# Side-chain replacements in a nanobody against a DUF4248 protein

The target was a DUF4248 domain-containing protein from Bacteroidaceae: MKENEHGDGEFRLRIYGKSELACLYFPDRSPETARRNLYRWMYRCPSIREGLAALGHDKHRKFFLKPEVEVIVRGLGEP

The starting nanobody was: QVQLQESGGGLVQPGGSLRLSCAASGFTFSYSGMSWVRQAPGEGREWVSAINPDGFMTYYADSVKGRFTIARDNVKNTLYLLMDSLKSDDTAVYYCARVHLRDYETLKANIWGQGTQVTVSS

Computed backbone of the complex, before any changes:
């Protein structure tokens, strides 16, 4: 199975678990490492920081809501 | 149908300038990171520059820092490379590409155009 060949499936703009989305961006990392890396990149991008703040993003929630996913994708690109 | 079309190449003297353009269609340009890659005769591909979807984050290979500027226009779905202070080592075919975050400094890209030739005569 070639599960690490990203780009075979279509990325969809929807709700994602935080680790779920992070593993799409960093498929060769553990979920914890992938999530840490994703947040590091997100904080480097002011449009994501500002956009998530405007949406009231809850850092303790285990999911990114669809509008939050769009903010992330507009800053970092589709995984 | 996904397409990338490079233009703006040409013959230029050392110290000269060029602006390359890359027209994109068939995908959501504003959701995509983009890059420029070049290939000189008889050599492998060399990553040149990259830009995130909103244009705020830009990246450059050391060989071009301070001389090249990457930019994008998400209304016109167009990527640019402004090249200043050109030298003979910049002679290459230049390609634009769509990139993913995990492949930011690699030659891996899932879309390549036909390329545009830049020749710096010395």
């Amino acid at each position: 199975m070639k599960e690490n060949e990203h780009g075979d499936g279509e990325f969809r703009l929807r709700i994602y678990g935080k680790s779920e989305l992070a593993c799409l961006y960093f498929p060769d990392r553990s979920p914890e490492t992938a999530r840490r890396n994703l947040y590091r990149w997100m904080y480097r991008c002011p449009s994501i920081r500002e956009g998530l703040a405007a949406l009231g993003h809850d850092k303790h929630r285990k999911f990114f809501l669809k509008p939050e996913v769009e903010v992330i994708v507009r800053g970092l690109g589709e995984p | 149908q996904v397409q990338l079309q490079e233009s703006g190449g040409g013959l230029v003297q050392p110290g000269g300038s060029l602006r390359l353009s890359c027209a994109a269609s068939g995908f959501t340009f504003s959701y995509s990171g983009m890059s420029w890659v070049r290939q000189a005769p008889g050599e492998g591909r060399e990553w040149v520059s990259a830009i995130n979807p909103d244009g705020f984050m830009t990246y450059y290979a050391d060989s071009v820092k301070g001389r090249f500027t990457i930019a994008r226009d998400n209304v016109k779905n167009t990527l640019y490379l402004l090249m200043d202070s050109l030298k003979s080592d910049d002679t290459a075919v230049y390609y634009c590409a769509r990139v993913h975050l995990r492949d930011y400094e690699t030659l891996k890209a899932n879309i390549w155009g036909q390329g545009t030739q830049v020749t710096v005569s010395s």

The site comprised the target's helical residues around Tyr25, Trp41 and Glu70 to Leu76, with adjoining loops and the tail from Gly77 to Pro79. Numbering is sequential along each chain, and residues belong to the nanobody unless labelled as the target's.

All structures and binding effects described here were computed, and none was measured. Each variant was compared with the reference, the best design up to that point.

## CDR1 and CDR2 along the target's helices

Variant 1 was Y31M+G33R+P53L. Tyr31 had hydrogen-bonded to target Glu70 and lain against target Val73, Arg74 and Glu78. Gly33 had grazed target Gly77, and Pro53 had covered target Arg74 to Gly77. Predicted affinity decreased sharply. No reliable pose emerged, and no single replacement could be blamed.

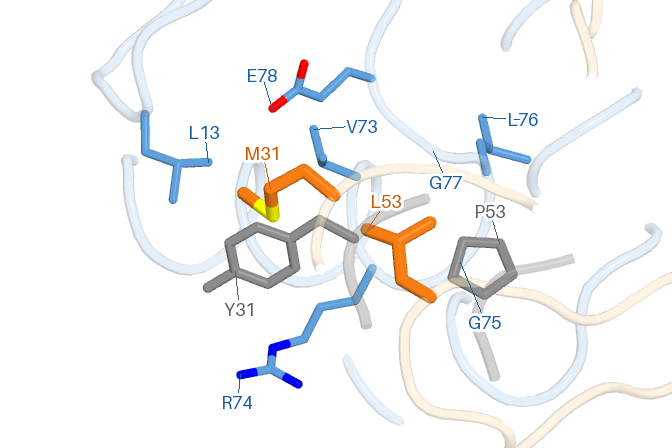
Y31M and P53L beside target Leu13 and Val73 to Glu78, with old side chains gray, new ones orange and target residues blue. Throughout, dashed lines are the polar contacts of just the one model drawn; the text follows the consensus of the predictions, so the two can differ.

Variant 2, S30F, replaced a serine that just reached target Arg74. Predicted affinity was essentially unchanged, and the reference stayed. Phe30 rested against that arginine, apparently adding little.

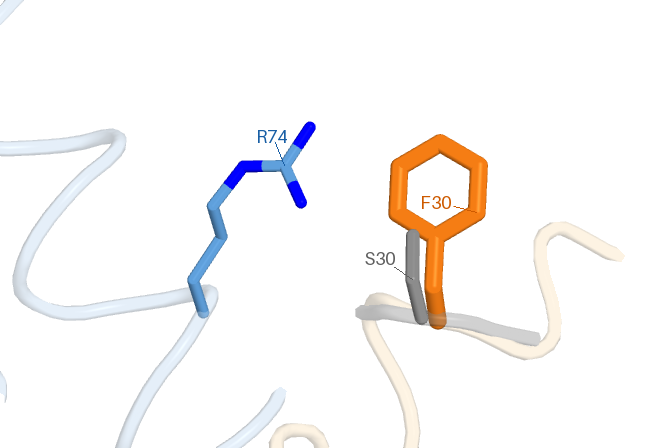
S30F beside target Arg74.

Variant 3, M57E, altered a CDR2 methionine lying against target Arg44. It was far inferior by the score and gave no dependable pose. Although glutamate can pair with arginine, this position probably needed nonpolar contact.

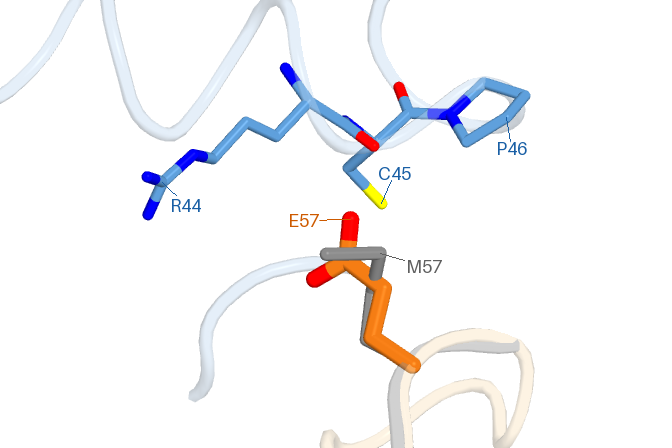
M57E, laid onto the earlier design's pose, beside target Arg44, Cys45 and Pro46.

Variant 4, P53V+M57Q, changed the residues covering target Arg74 to Gly77 and target Arg44, respectively. A large decrease in predicted affinity followed. The pose was too uncertain to interpret, and the two effects could not be separated.

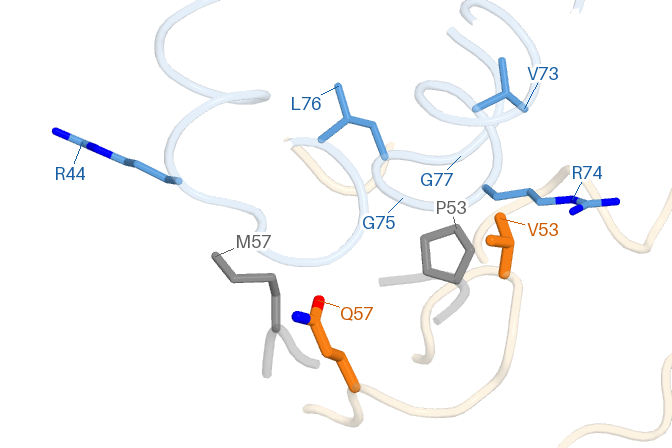
P53V and M57Q near target Arg44 and Val73 to Gly77.

Variant 5, G33M, added a side chain where glycine had grazed target Gly77. Predicted affinity increased greatly, and this became the reference. Met33 only brushed target Leu76 and Gly77, but the pose shifted, bringing Met57 and Tyr104 onto target Trp41. Asp54 lost a backbone hydrogen bond to target Arg74, and Arg102 left target His6. The benefit was probably indirect, arising from better burial of the tryptophan.

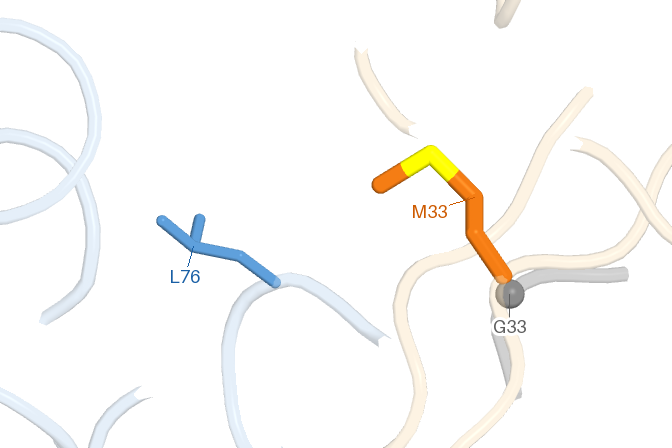
G33M beside target Leu76.

## CDR1 and CDR3 at the target's tail and aromatic patch

Variant 6 combined Y31Q+R98H+N110D. Tyr31 had spanned target Leu13, Glu70, Val73, Arg74 and Glu78, Arg98 had formed a salt bridge with target Glu78, and Asn110 had lacked a steady partner. The combination scored far below the reference. Gln31 kept only target Val73 and a backbone hydrogen bond with target Glu78, while His98 and Asp110 made no lasting contact. Lost packing and a less positive charge near the acidic tail may both have mattered.

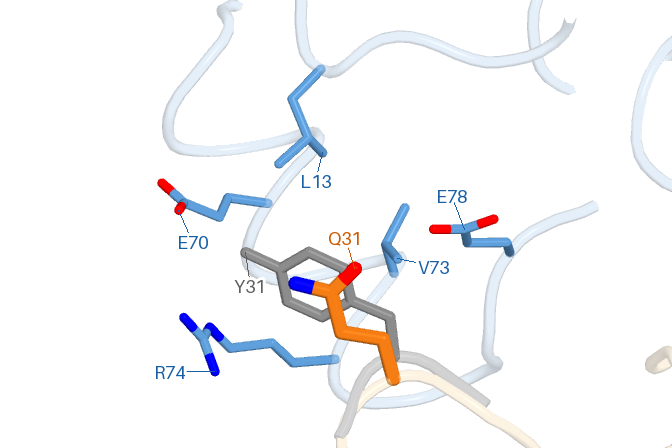
Y31Q among target Leu13, Glu70, Val73, Arg74 and Glu78.

Variant 7 was D54N+L101P+N110R. Asp54 had hydrogen-bonded to target Ser47, Leu101 had nestled among target Tyr25, Phe26, Trp41 and Leu76, and Asn110 had been free. Predicted affinity fell steeply. In a shifted pose, Asn54 kept the hydrogen bond and Arg110 bonded to the target tail's backbone. However, Pro101 lacked the contacts with target Phe26 and Trp41, and Met57 left target Trp41 and Arg44. Uncovering the aromatic patch plausibly outweighed the new bonds.

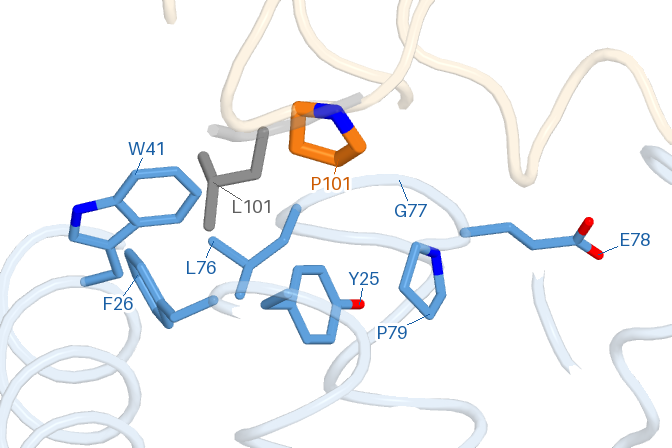
L101P near target Tyr25, Phe26, Trp41 and Leu76 to Pro79.

Variant 8, Y31G+S32T, replaced the tyrosine bonded to target Glu70 and a serine skimming target Gly77. It proved far inferior by the score. No trustworthy pose was obtained, so loss of the ring's packing remained only a plausible cause.

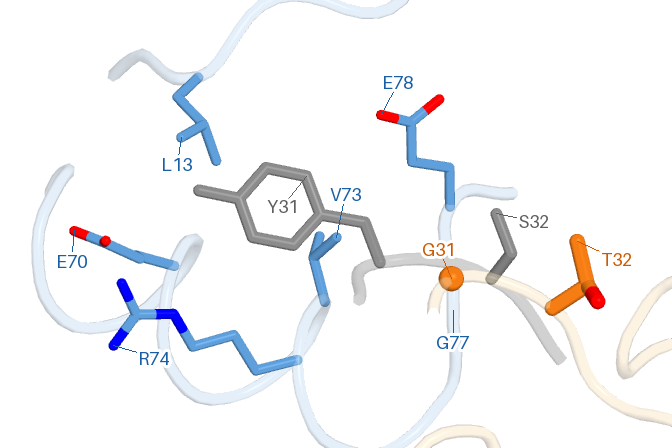
Y31G and S32T near target Glu70, Val73, Arg74, Gly77 and Glu78.

Variant 9, L101Y, changed only the leucine among target Tyr25, Phe26, Trp41 and Leu76. Predicted affinity decreased. Tyr101 retained just target Leu76, and Met57 lost target Trp41 and Arg44, although Arg102 gained a salt bridge with target Asp28. The patch seemed to suit leucine's branched shape better than a longer, flat side chain.

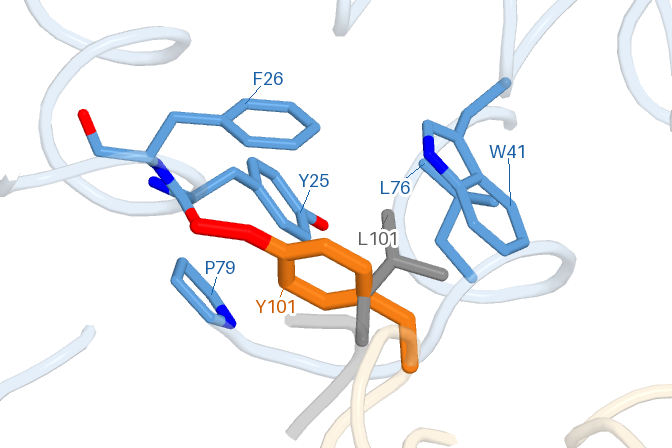
L101Y near target Tyr25, Phe26, Trp41, Leu76 and Pro79.

## CDR2 and the surroundings of target Trp41

Variant 10, P53S+Y104M, replaced the proline over target Arg74 to Gly77 and the tyrosine on target Trp41. The pair was inferior by the score. Ser53 made hydrogen bonds to the target backbone but lost target Leu76, while Met104 scarcely reached target Trp41 and Met57 left it. The polar bonds apparently did not repay the lost nonpolar contact.

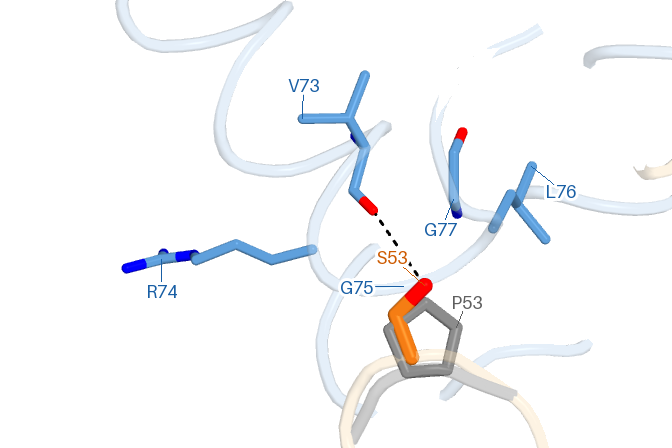
P53S beside target Val73 to Gly77.

Variant 11, M57N, exchanged the methionine then touching target Trp41, Arg44 and Cys45. Predicted affinity declined. Asn57 hydrogen-bonded to the backbone of target Arg44 and Phe56 met target Pro46, but methionine's packing was gone. As with glutamate, a polar group seemed a poor substitute.

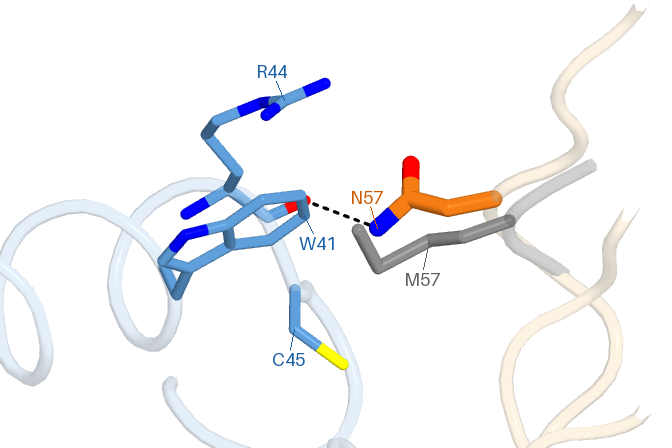
M57N beside target Trp41, Arg44 and Cys45.

## The rim of the interface

Variant 12 was F56T+H100R. Phe56 had made no steady contact, whereas His100 had touched target Pro79 and hydrogen-bonded to its backbone. Superior by the score, this became the reference. Thr56 lightly met target Cys45 to Ser47, and Arg100 lay against target Pro79 without the hydrogen bond. Positive charge near the acidic tail may have helped, as may removal of an unused hydrophobic ring.

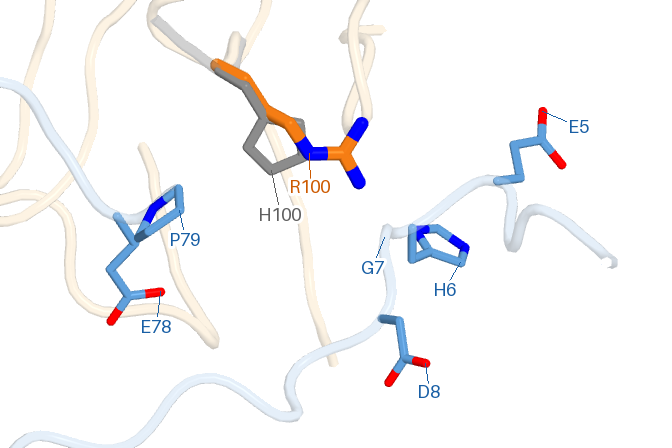
H100R near target Glu5 to Asp8, Glu78 and Pro79.

Variant 13 carried T56M+E105R+N110K. Thr56 had skimmed target Cys45 to Ser47, and the other two residues had lacked stable partners. Predicted affinity increased, and all three replacements entered the reference. Met56 and Arg105 held no steady contact, Lys110 brushed target Asn4, Glu78 and Pro79, and Tyr31 gained packing against target Glu70. These contacts explained little, though the added positive charge may have attracted acidic target residues from a distance.

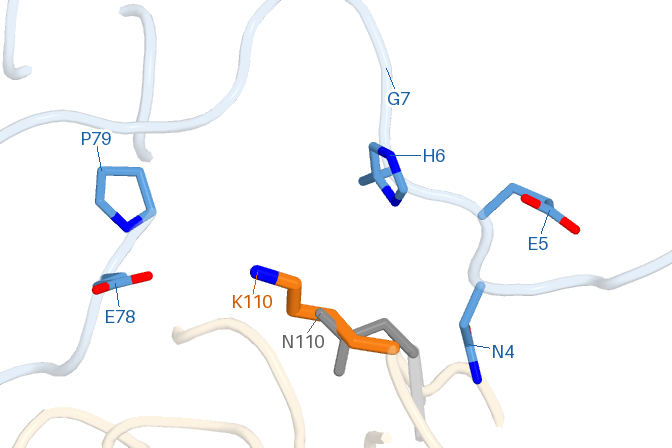
N110K near target Asn4 to Gly7, Glu78 and Pro79.

## The target's C-terminal helix and its neighbors

Variant 14 was Y31S+R100H+I111S. Tyr31 had lain along this helix, Arg100 had touched target Pro79, and Ile111 had lacked a target partner. Predicted affinity decreased. The pose shifted, and Ser31 kept only its backbone bond with target Glu78. His100 bonded to the backbone of target Pro79, but Arg98 lost its salt bridge. Serine was probably too small to replace the ring, although its effect was not isolated.

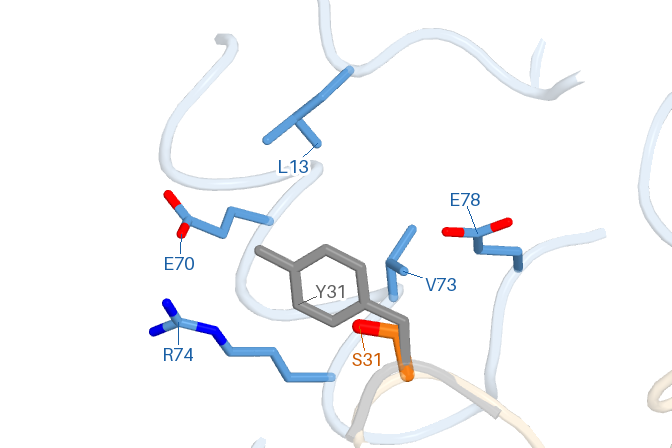
Y31S among target Leu13, Glu70, Val73, Arg74 and Glu78.

Variant 15, P53D+Y59W, altered the proline at the target helix's end and a tyrosine against target Trp41. It was inferior to the reference by the score. Trp59 kept that contact, but Met57 lost it. Asp53 bonded to the backbone of target Gly77 while giving up target Leu76, resembling Ser53 in what seemed an unfavorable trade.

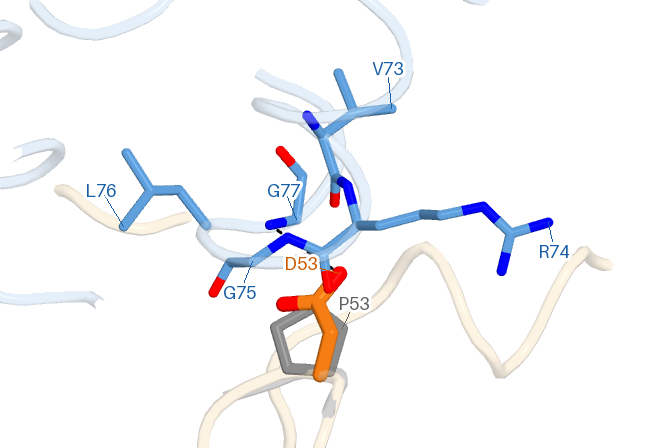
P53D beside target Val73 to Gly77.

Variant 16 combined Y31N+M57F+Y59I. Tyr31 had held its broad helix contacts, Met57 had touched target Trp41 and Cys45, and Tyr59 had shared that tryptophan. The decrease in predicted affinity was large. Phe57 and Ile59 both reached target Trp41, but the contact with target Cys45 disappeared, and Asn31 kept only target Val73 and the backbone bond. Thinner packing in both loops was a likely cause.

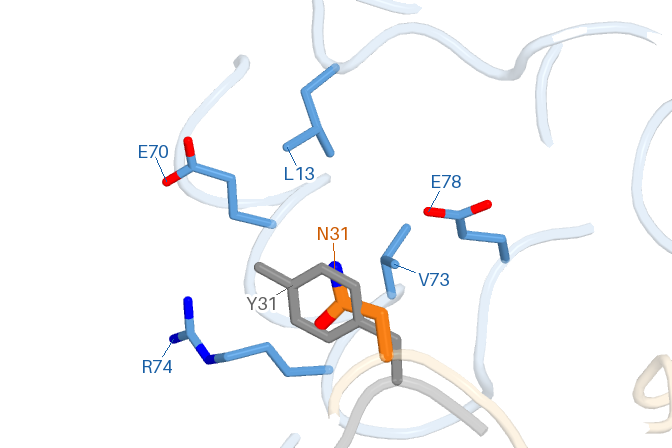
Y31N among target Leu13, Glu70, Val73, Arg74 and Glu78.

Variant 17 was Y31H+K110M+I111L. Tyr31 had made the same contacts, Lys110 had brushed target Asn4 and the tail, and Ile111 had been unengaged. Predicted affinity held about level, and the reference was retained. His31 lay against target Val73 and Glu78 and kept the backbone bond, Met110 and Leu111 made no steady contact, and Arg100 gained a bond to the backbone of target Pro79. Another aromatic ring could apparently stand in for tyrosine here, even without bonding to target Glu70.

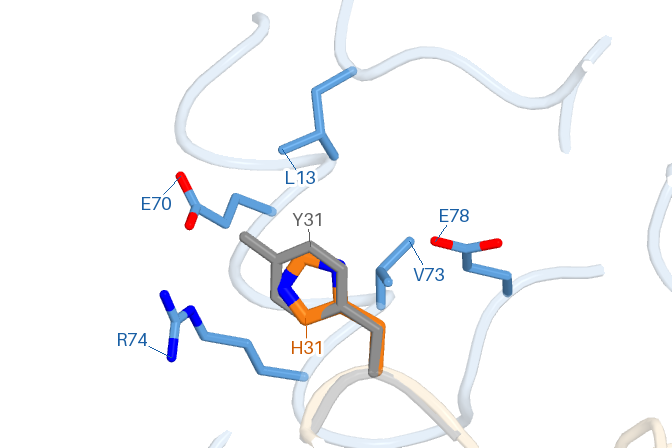
Y31H among target Leu13, Glu70, Val73, Arg74 and Glu78.

## The whole interface

The best design was variant 13, which differed from the start by G33M+F56M+H100R+E105R+N110K. It was far superior to the start by the score, and its interface was modelled with confidence.

Its sequence was: QVQLQESGGGLVQPGGSLRLSCAASGFTFSYSMMSWVRQAPGEGREWVSAINPDGMMTYYADSVKGRFTIARDNVKNTLYLLMDSLKSDDTAVYYCARVRLRDYRTLKAKIWGQGTQVTVSS

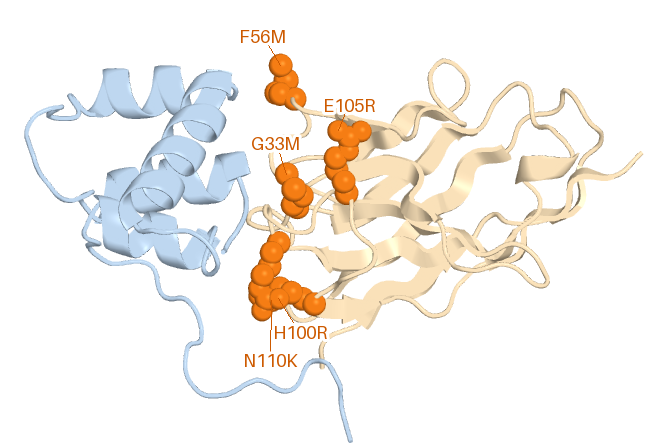
The final complex, with the target pale blue, the nanobody pale orange and side chains differing from the start as orange spheres.

The predictions favored an aromatic ring at nanobody position 31 and proline at 53 against the target's C-terminal helix, with leucine at 101 in the aromatic patch. They also favored Met57, Tyr59 and Tyr104 around target Trp41. Methionine at 33 gave the only gain traceable to one replacement, probably by adjusting the pose.

Polar support came from Asn52, Asp54 and Arg98, paired respectively with target Gly75, Ser47 and Glu78. A more positive CDR3 also appeared favorable, though only in combined replacements. The predictions argued against polar residues at 57 and tyrosine at 101. Less directly, they disfavored nonaromatic residues at 31, proline at 101 and replacing Pro53, even where new hydrogen bonds formed.